# Nanobody substitutions against a Bacillaceae tRNA methyltransferase

A tyrosine offers both an aromatic face and a hydrogen-bonding hydroxyl, and one sits amid the leucines and isoleucines of this mostly helical site. The target was a Bacillaceae tRNA methyltransferase, possibly a single domain of it, and the binder was a nanobody. All structures and effects on binding were predicted by a model, and none was measured.

Target sequence: MNLIKSVINNKINNITADELMKYAQQYSISLTNNEAVNIAGVLKGKKYDVFNDSERSVIIREISKIAGVKTAKEVNRLFLNLTRFG

Starting nanobody: QVQLQESGGGLVQAGGSLRLSCATSTHLAHLFAVAWFRQAPGKEREFVAVLHPFVDYTDYANSVKNRFTISRDNAKNTVYLQMNSLKPEDTAVYYCAAVSRVTDGRRPEDYDNWGQGTQVTVSS

Structure prediction before any mutation:
């Protein structure tokens, strides 16, 4: 069951700035290249589980610090849509 | 509701190739999983292949691994199944399925949306 969750977590925890800019464009999320570099740096090596509510909240808070509340809210909505049951 | 339409089925000799298409009514980025299943007469619907668009991850049933390839074209909102080295036992109706929630995507119960199916017949 959890293989796909592991694949998603590994992608998030190893995401590059270039990949972040690609996803931001794809989902119409406002993000500058400098913000993407800083976000990628915060995520690297942390082993976050985006399916854990507490750990996901930590990620969203870090994104808010770097890219602002509007961008963080948009990312949170994407996570909820991708992870919601039902 | 997501609409799915399969195409590309037909009659082919053993050892031949076919490419199936699954057109979706929504951008593939909004789907968590898109999969192919197949059903031969008198058998249950069985998993063939799955694509997870967000992470660009694919998985296959052991019986088709190394012969079939699932892929996509985001601009056309279409998922493909390239079927090579076809065998008579690959004969079935092939169904495209999609879901927007997280799942392994290997069971029919994992999917909310289904196409009508396309017949693939492999003659010996």
């Amino acid at each position: 069951m959890n293989l796909i969750k592991s694949v998603i977590n590994n992608k998030i925890n190893n995401i590059t700035a270039d990949e972040l800019m690609k996803y931001a464009q794809q989902y119409s999320i406002s993000l500058t290249n400098n913000e993407a570099v800083n976000i990628a740096g915060v995520l690297k090596g942390k082993k976050y589980d985006v399916f854990n509510d507490s750990e996901r909240s930590v990620i969203i808070r870090e994104i808010s610090k770097i890219a602002g509340v509007k961008t963080a809210k948009e990312v949170n909505r994407l996570f909820l849509n991708l992870t919601r049951f039902g | 509701q997501v609409q799915l339409q399969e195409s590309g089925g037909g009659l082919v000799q053993a050892g031949g190739s076919l490419r199936l298409s699954c057109a979706t009514s929504t951008h593939l980025a909004h789907l968590f999983a898109v999969a192919w299943f197949r059903q031969a007469p008198g058998k249950e619907r069985e998993f063939v292949a799955v694509l997870h668009p967000f992470v660009d991850y694919t998985d296959y049933a052991n019986s088709v691994k190394n012969r079939f390839t699932i892929s996509r074209d985001n601009a056309k909102n279409t998922v493909y199944l390239q079927m090579n080295s076809l065998k008579p036992e690959d004969t079935a109706v092939y169904y495209c399925a999609a879901v927007s929630r997280v799942t392994d995507g290997r069971r029919p119960e994992d999917y909310d949306n289904w196409g009508q199916g396309t017949q693939v017949t492999v003659s010996s």

Numbering runs sequentially along each chain, without an antibody scheme. Every substitution was in the nanobody, and each variant was built on and compared with the reference, the best design up to that point.

## 1. Position 101

The first substitution was R to L at position 101 in CDR3, where arginine only grazed target L82, R84, F85 and G86. The modelled interaction was essentially unchanged, and arginine stayed. Leucine merely brushed target N81 and R84, suggesting that neither side chain contributed much.

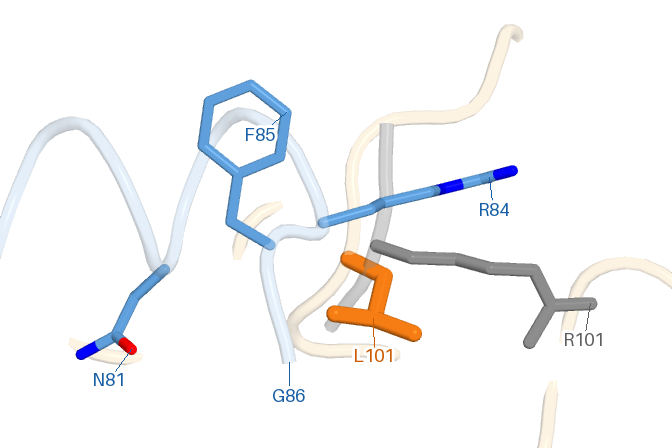
R to L at position 101 near target N81, R84, F85 and G86, with the old side chain gray, the new one orange and target residues blue. These views use one predicted model apiece and draw its polar contacts as dashes; some don't hold up in repeat predictions, and the text doesn't count them.

## 2. Position 104

D104 in CDR3 lay against target M1 and hydrogen-bonded to its backbone. Substituting D to G at position 104 weakened the modelled interaction. The variant had no reliable placement, perhaps because glycine removed that bond and loosened the loop.

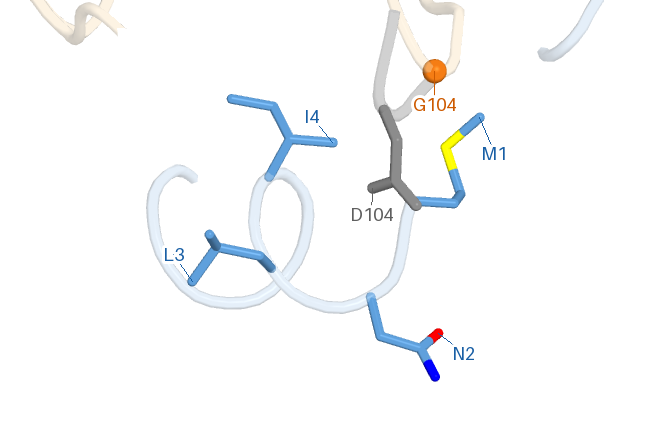
D to G at position 104, beside target M1, N2, L3 and I4.

## 3. Position 101

R to H at position 101 again replaced the arginine that skimmed the target's C-terminal residues. The modelled interaction got stronger, and this variant became the reference. Histidine rested against target R84 and G86 and hydrogen-bonded to the G86 backbone. A compact polar ring may have suited this spot better than flexible arginine or nonpolar leucine.

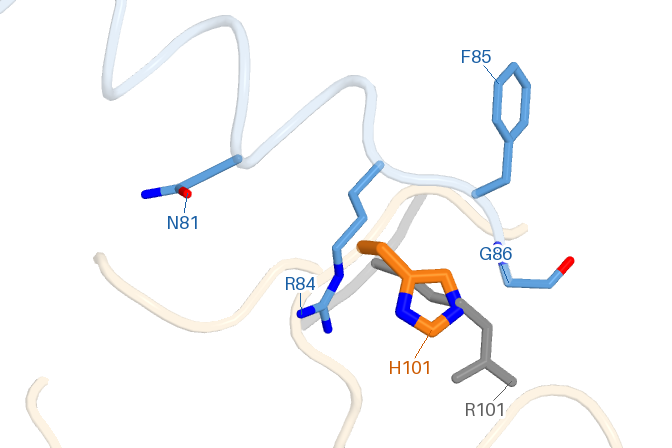
R to H at position 101, with target N81, R84, F85 and G86.

## 4. Positions 52 and 54

H to N at position 52 was paired with F to N at position 54, both in CDR2. H52 had touched target I4, while F54 lay among target I12, Y23, Y27 and L82 and made a backbone hydrogen bond to Y23. The modelled interaction became much weaker, with no dependable pose. Small amides probably covered this hydrophobic surface poorly, though the two effects could not be separated.

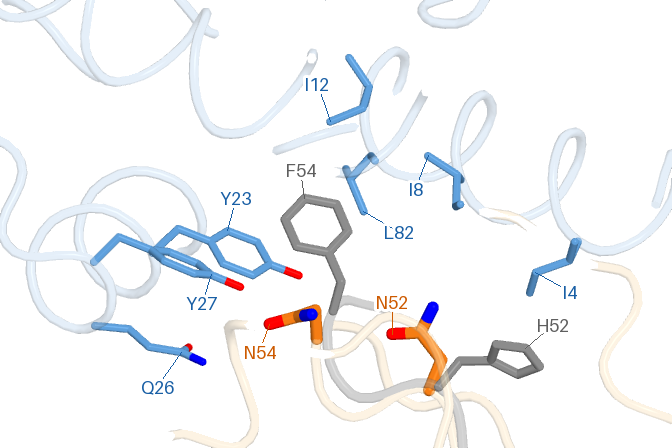
H to N at position 52 and F to N at position 54, laid onto the earlier pose with target I4, I8, I12, Y23, Y27 and L82.

## 5. Position 57

Y to L at position 57 replaced a CDR2 ring that leaned on target V7. The modelled interaction weakened. Leucine found no lasting contact, and nanobody H52 lost target I4. The shorter side chain probably could not reach the target's first helix.

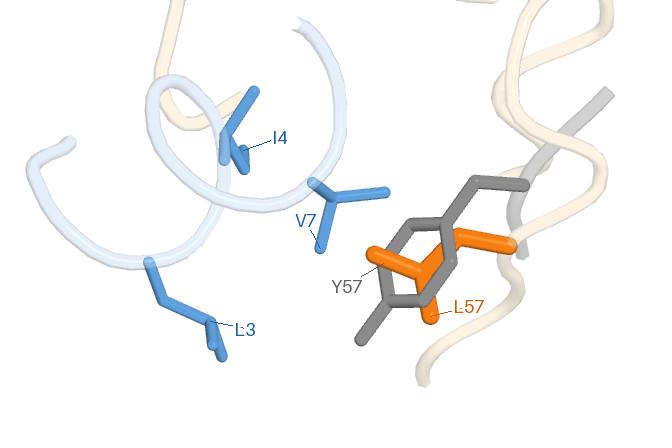
Y to L at position 57, near target L3, I4 and V7.

## 6. Position 103

T103 in CDR3 was in marginal contact with target M1 and I4. With T to V at position 103, the modelled interaction held about level, and threonine was retained. The similarly shaped valine grazed the same residues, so the hydroxyl seemed to matter little.

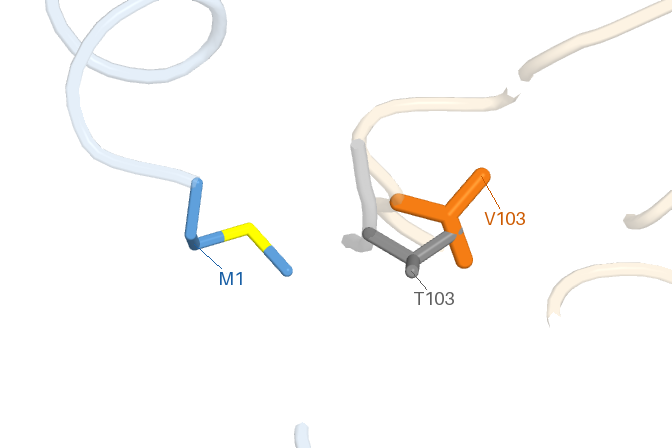
T to V at position 103, next to target M1.

## 7. Position 104

D to L at position 104 exchanged the aspartate bonded to target M1 for a nonpolar side chain of similar size. The modelled interaction got far weaker, and the nanobody could not be placed with confidence. Together with the glycine result, this suggested that the polar group mattered more than bulk.

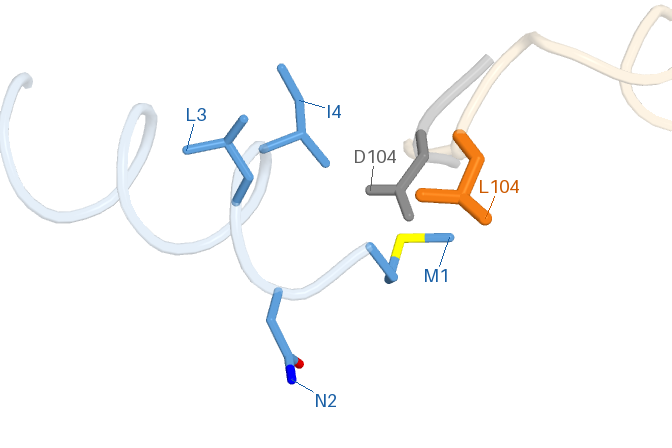
D to L at position 104, with target M1, N2, L3 and I4.

## 8. Position 54

F to W at position 54 enlarged the ring held among target I12, Y23, Y27 and L82. A weaker modelled interaction followed. Tryptophan kept the backbone hydrogen bond but traded packing against Y23 for target I8, while nanobody V102 gained target T83. The larger ring probably fitted the pocket less well.

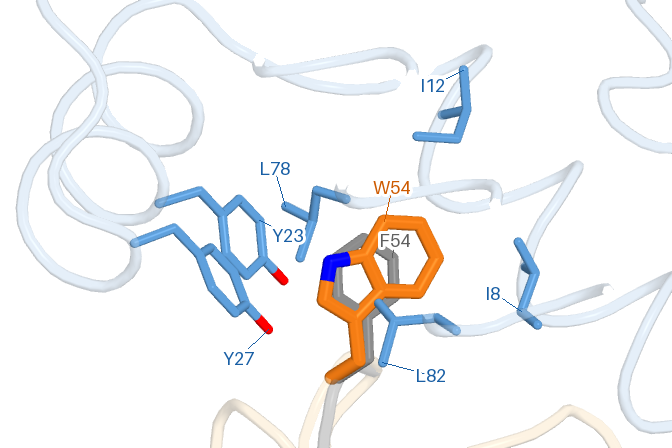
F to W at position 54, among target I8, I12, Y23, Y27, L78 and L82.

## 9. Position 29

A29 in CDR1 sat against target Q26 and Y27, with a backbone hydrogen bond to Y27. Substituting A to M at position 29 made the modelled interaction weaker. Methionine held no persistent contact. Nanobody F32 lost target I4 and I8, Y57 shifted from target V7 to I4, and L31 and P53 picked up target Y27 and L82, respectively. The long side chain may have displaced the loop.

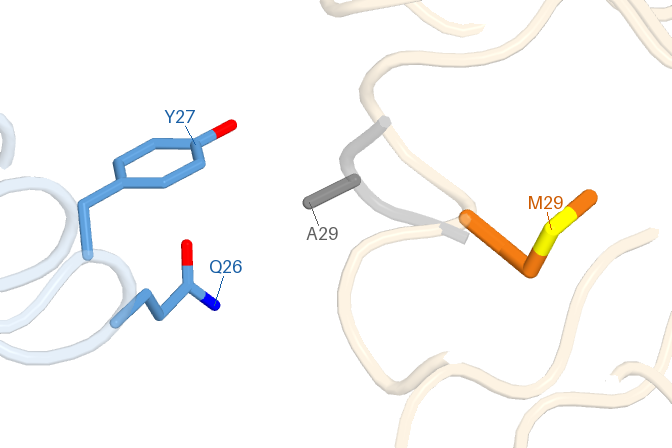
A to M at position 29, beside target Q26 and Y27.

## 10. Positions 29 and 57

This variant combined A to W at position 29 with Y to W at position 57, whose original residues touched target Q26 and Y27, and target V7, respectively. The modelled interaction weakened sharply, leaving no trustworthy pose. Crowding was plausible, but neither tryptophan could be singled out.

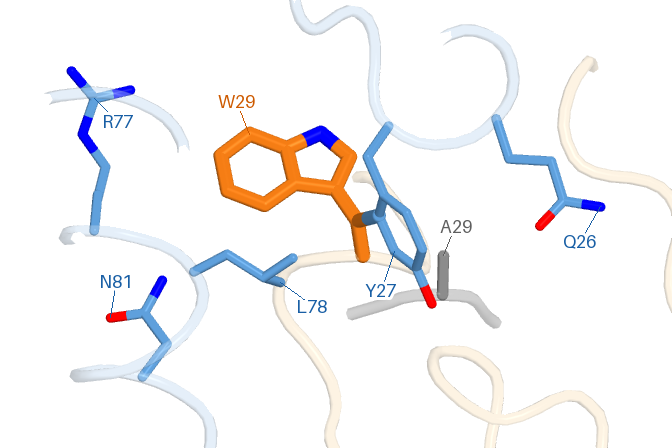
A to W at position 29, with target Q26, Y27, R77, L78 and N81.

## 11. Positions 101 and 103

H to R at position 101 accompanied T to V at position 103. Histidine had engaged target R84 and G86, while threonine skimmed target M1 and I4. The modelled interaction got weaker, and the placement was uncertain. Since valine alone had been neutral and histidine had outperformed arginine, the reversal at 101 was the likelier cause.

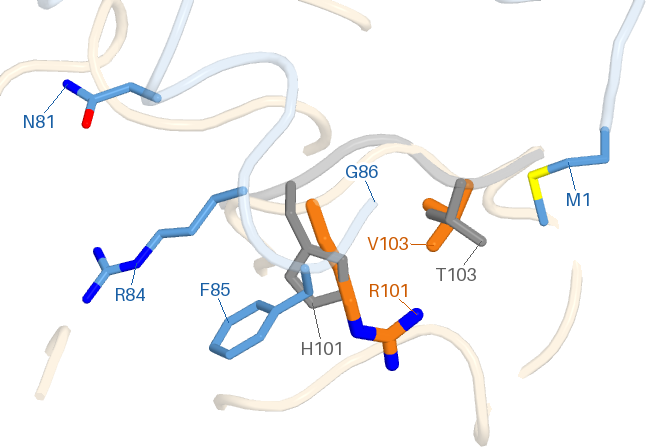
H to R at position 101 and T to V at position 103, near target M1, N81, R84, F85 and G86.

## 12. Positions 54 and 55

F to G at position 54 removed the ring from the pocket by target Y23, and V to Y at position 55 enlarged a residue resting on target V7, I8 and K11. The result was a far weaker modelled interaction without a reliable pose. An emptied pocket, a crowded helix face or both could have been responsible.

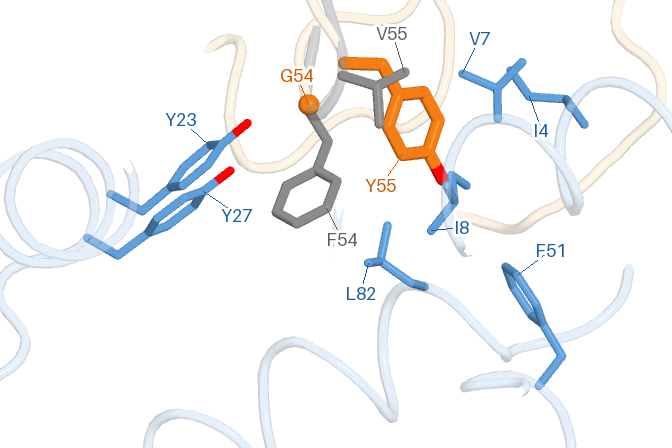
F to G at position 54 and V to Y at position 55, laid onto the earlier pose with target I4, V7, I8, Y23, Y27, F51 and L82.

## 13. Positions 32 and 53

F to V at position 32 in CDR1 came with P to L at position 53 in CDR2. F32 had covered target I4, I8 and L82, whereas P53 had no consistent contact. The modelled interaction became much stronger, and both substitutions entered the reference.

V32 kept only target L82, and L53 lightly brushed target Q26 and Y27. Nanobody F54 and V102 now reached target I8, and Y57 reached I4, although A29 lost target Q26 and its hydrogen bond to Y27. Removing a bulky ring or a rigid proline may have let the loops settle closer, but neither substitution was tested alone.

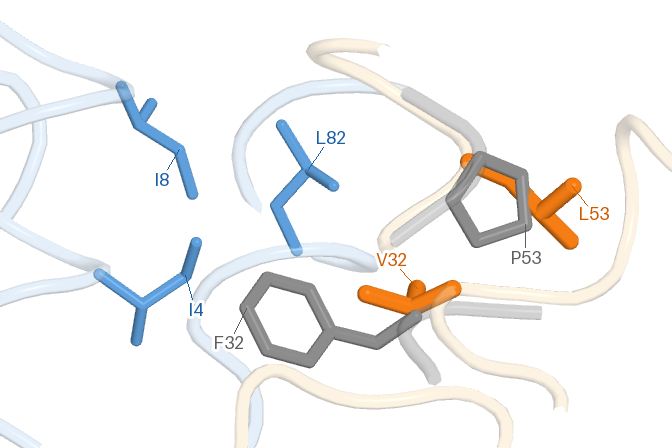
F to V at position 32 and P to L at position 53, with target I4, I8 and L82.

## 14. Position 102

V102 in CDR3 touched target I8, F51 and L82 and shared a backbone-to-backbone hydrogen bond with L82. V to I at position 102 left the modelled interaction weaker. Isoleucine kept the bond but exchanged F51 for target I4. Nanobody V32 lost target L82, F54 lost target I8, and A29 moved from target Y27 to Q26. One extra carbon was apparently enough to disturb the surrounding fit.

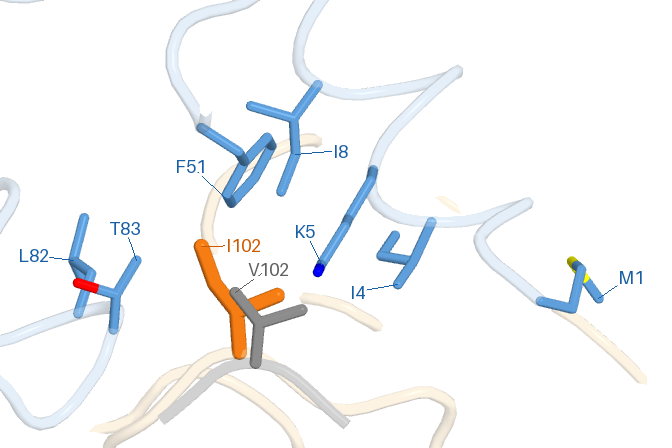
V to I at position 102, among target M1, I4, K5, I8, F51, L82 and T83.

## 15. Positions 54 and 104

F to L at position 54 was combined with D to W at position 104. The phenylalanine now contacted target I8, I12, Y23, Y27, L78 and L82, and the aspartate still bonded to target M1. The modelled interaction fell away steeply, and no convincing pose emerged. Earlier substitutions at each position had been unfavorable, so either could have contributed.

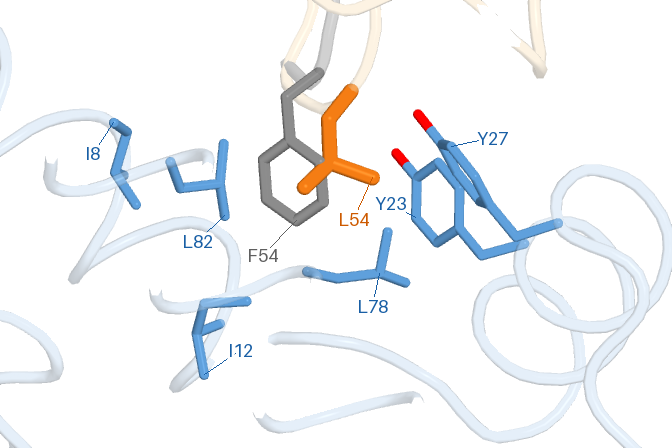
F to L at position 54, among target I8, I12, Y23, Y27, L78 and L82.

## 16. Position 29

A to T at position 29 modestly enlarged a residue that now touched only target Y27. This strengthened the modelled interaction, and the variant became the reference. Threonine reached both target Q26 and Y27, probably adding surface while staying short enough to fit where methionine had not. The gain came even though nanobody V55 lost target K11, V102 lost target I8, and S100 lost a hydrogen bond to target R84.

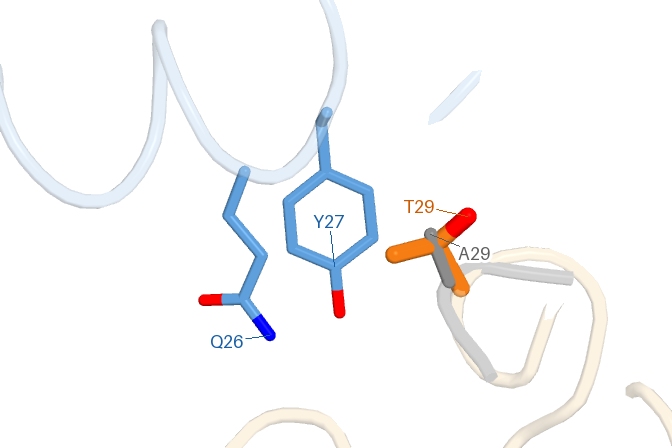
A to T at position 29, beside target Q26 and Y27.

## 17. Position 54

F to Y at position 54 added a hydroxyl to the ring enclosed by target I8, I12, Y23, Y27, L78 and L82. The modelled interaction grew much weaker. Tyrosine hydrogen-bonded to target N81 but lost I8, I12 and Y23, including the backbone bond. Nanobody V32 lost target L82, and V102 lost its bond to that residue, although V55 and V102 regained target K11 and I8, respectively. The hydroxyl probably drew the ring out of its hydrophobic seat.

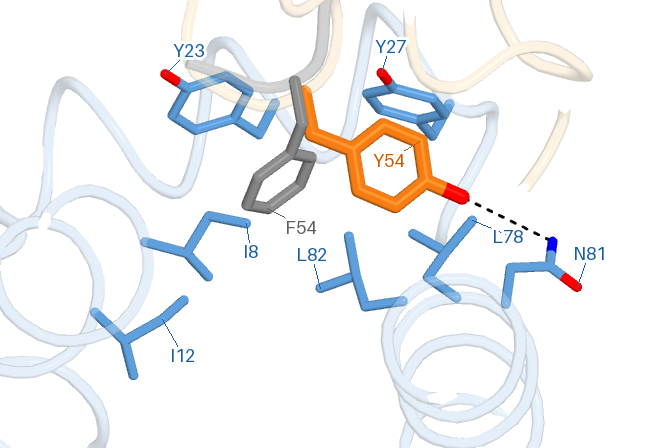
Target I8, I12, Y23, Y27, L78, N81 and L82 around F to Y at position 54.

## 18. Position 52

H52 rested on target I4. With H to V at position 52, the modelled interaction weakened. Valine touched both target I4 and V7, but nanobody F54 lost target I12 and Y23 and met F79 instead. Nanobody V55 took over the backbone bond to Y23 and gained target K11. Histidine may have helped hold CDR2 in register.

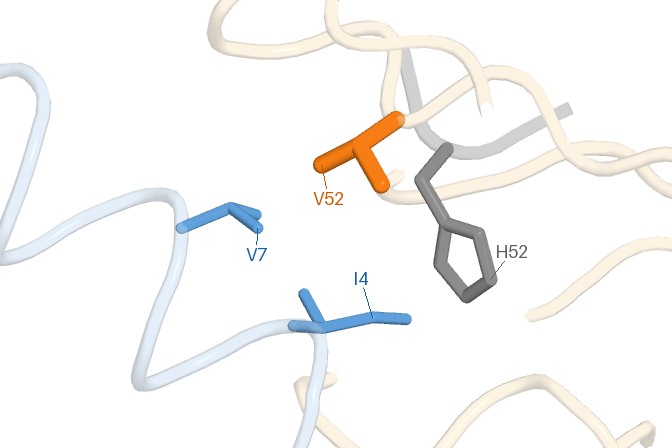
H to V at position 52, next to target I4 and V7.

## The resulting design

Variant 16 was the best overall, with a confidently modelled interface and a predicted interaction far stronger than the starting nanobody's. It carried A to T at position 29, F to V at position 32, P to L at position 53 and R to H at position 101.

Final nanobody: QVQLQESGGGLVQAGGSLRLSCATSTHLTHLVAVAWFRQAPGKEREFVAVLHLFVDYTDYANSVKNRFTISRDNAKNTVYLQMNSLKPEDTAVYYCAAVSHVTDGRRPEDYDNWGQGTQVTVSS

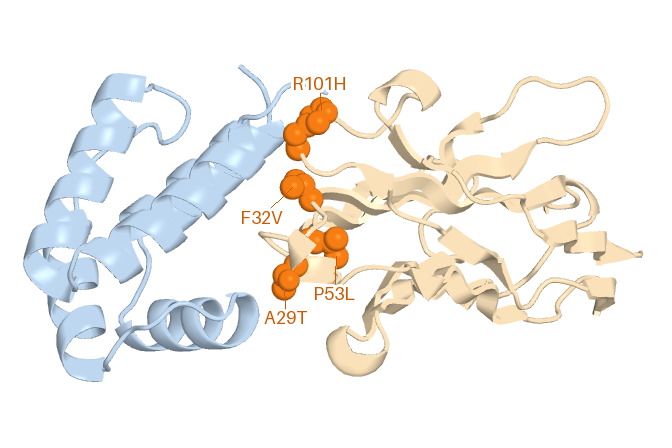
The final complex, with the target pale blue, the nanobody pale orange and side chains that differ from the start as orange spheres.

## What the predictions favor

The predictions favored phenylalanine at nanobody position 54, seated among target I8, I12, Y23, Y27, L78 and L82 with a backbone hydrogen bond to Y23. Nanobody H52, V55 and Y57 covered the hydrophobic face of the target's first helix, from L3 to I8. Valine suited position 102, against target I4, F51 and L82, with a backbone bond to L82.

Around this core, the models preferred a short threonine at 29 against target Q26 and Y27, histidine at 101 against target R84, and V32 with L53 as a pair. Aspartate was favored at 104, although its contact with target M1 was not part of the final modelled interface.

The predictions argued against a larger or more polar ring at 54, a long side chain at 29, extra bulk at 102, aliphatic replacements at 52 or 57, and loss of the aspartate at 104. A new contact was a poor guide whenever it came at the cost of the fit around nanobody F54.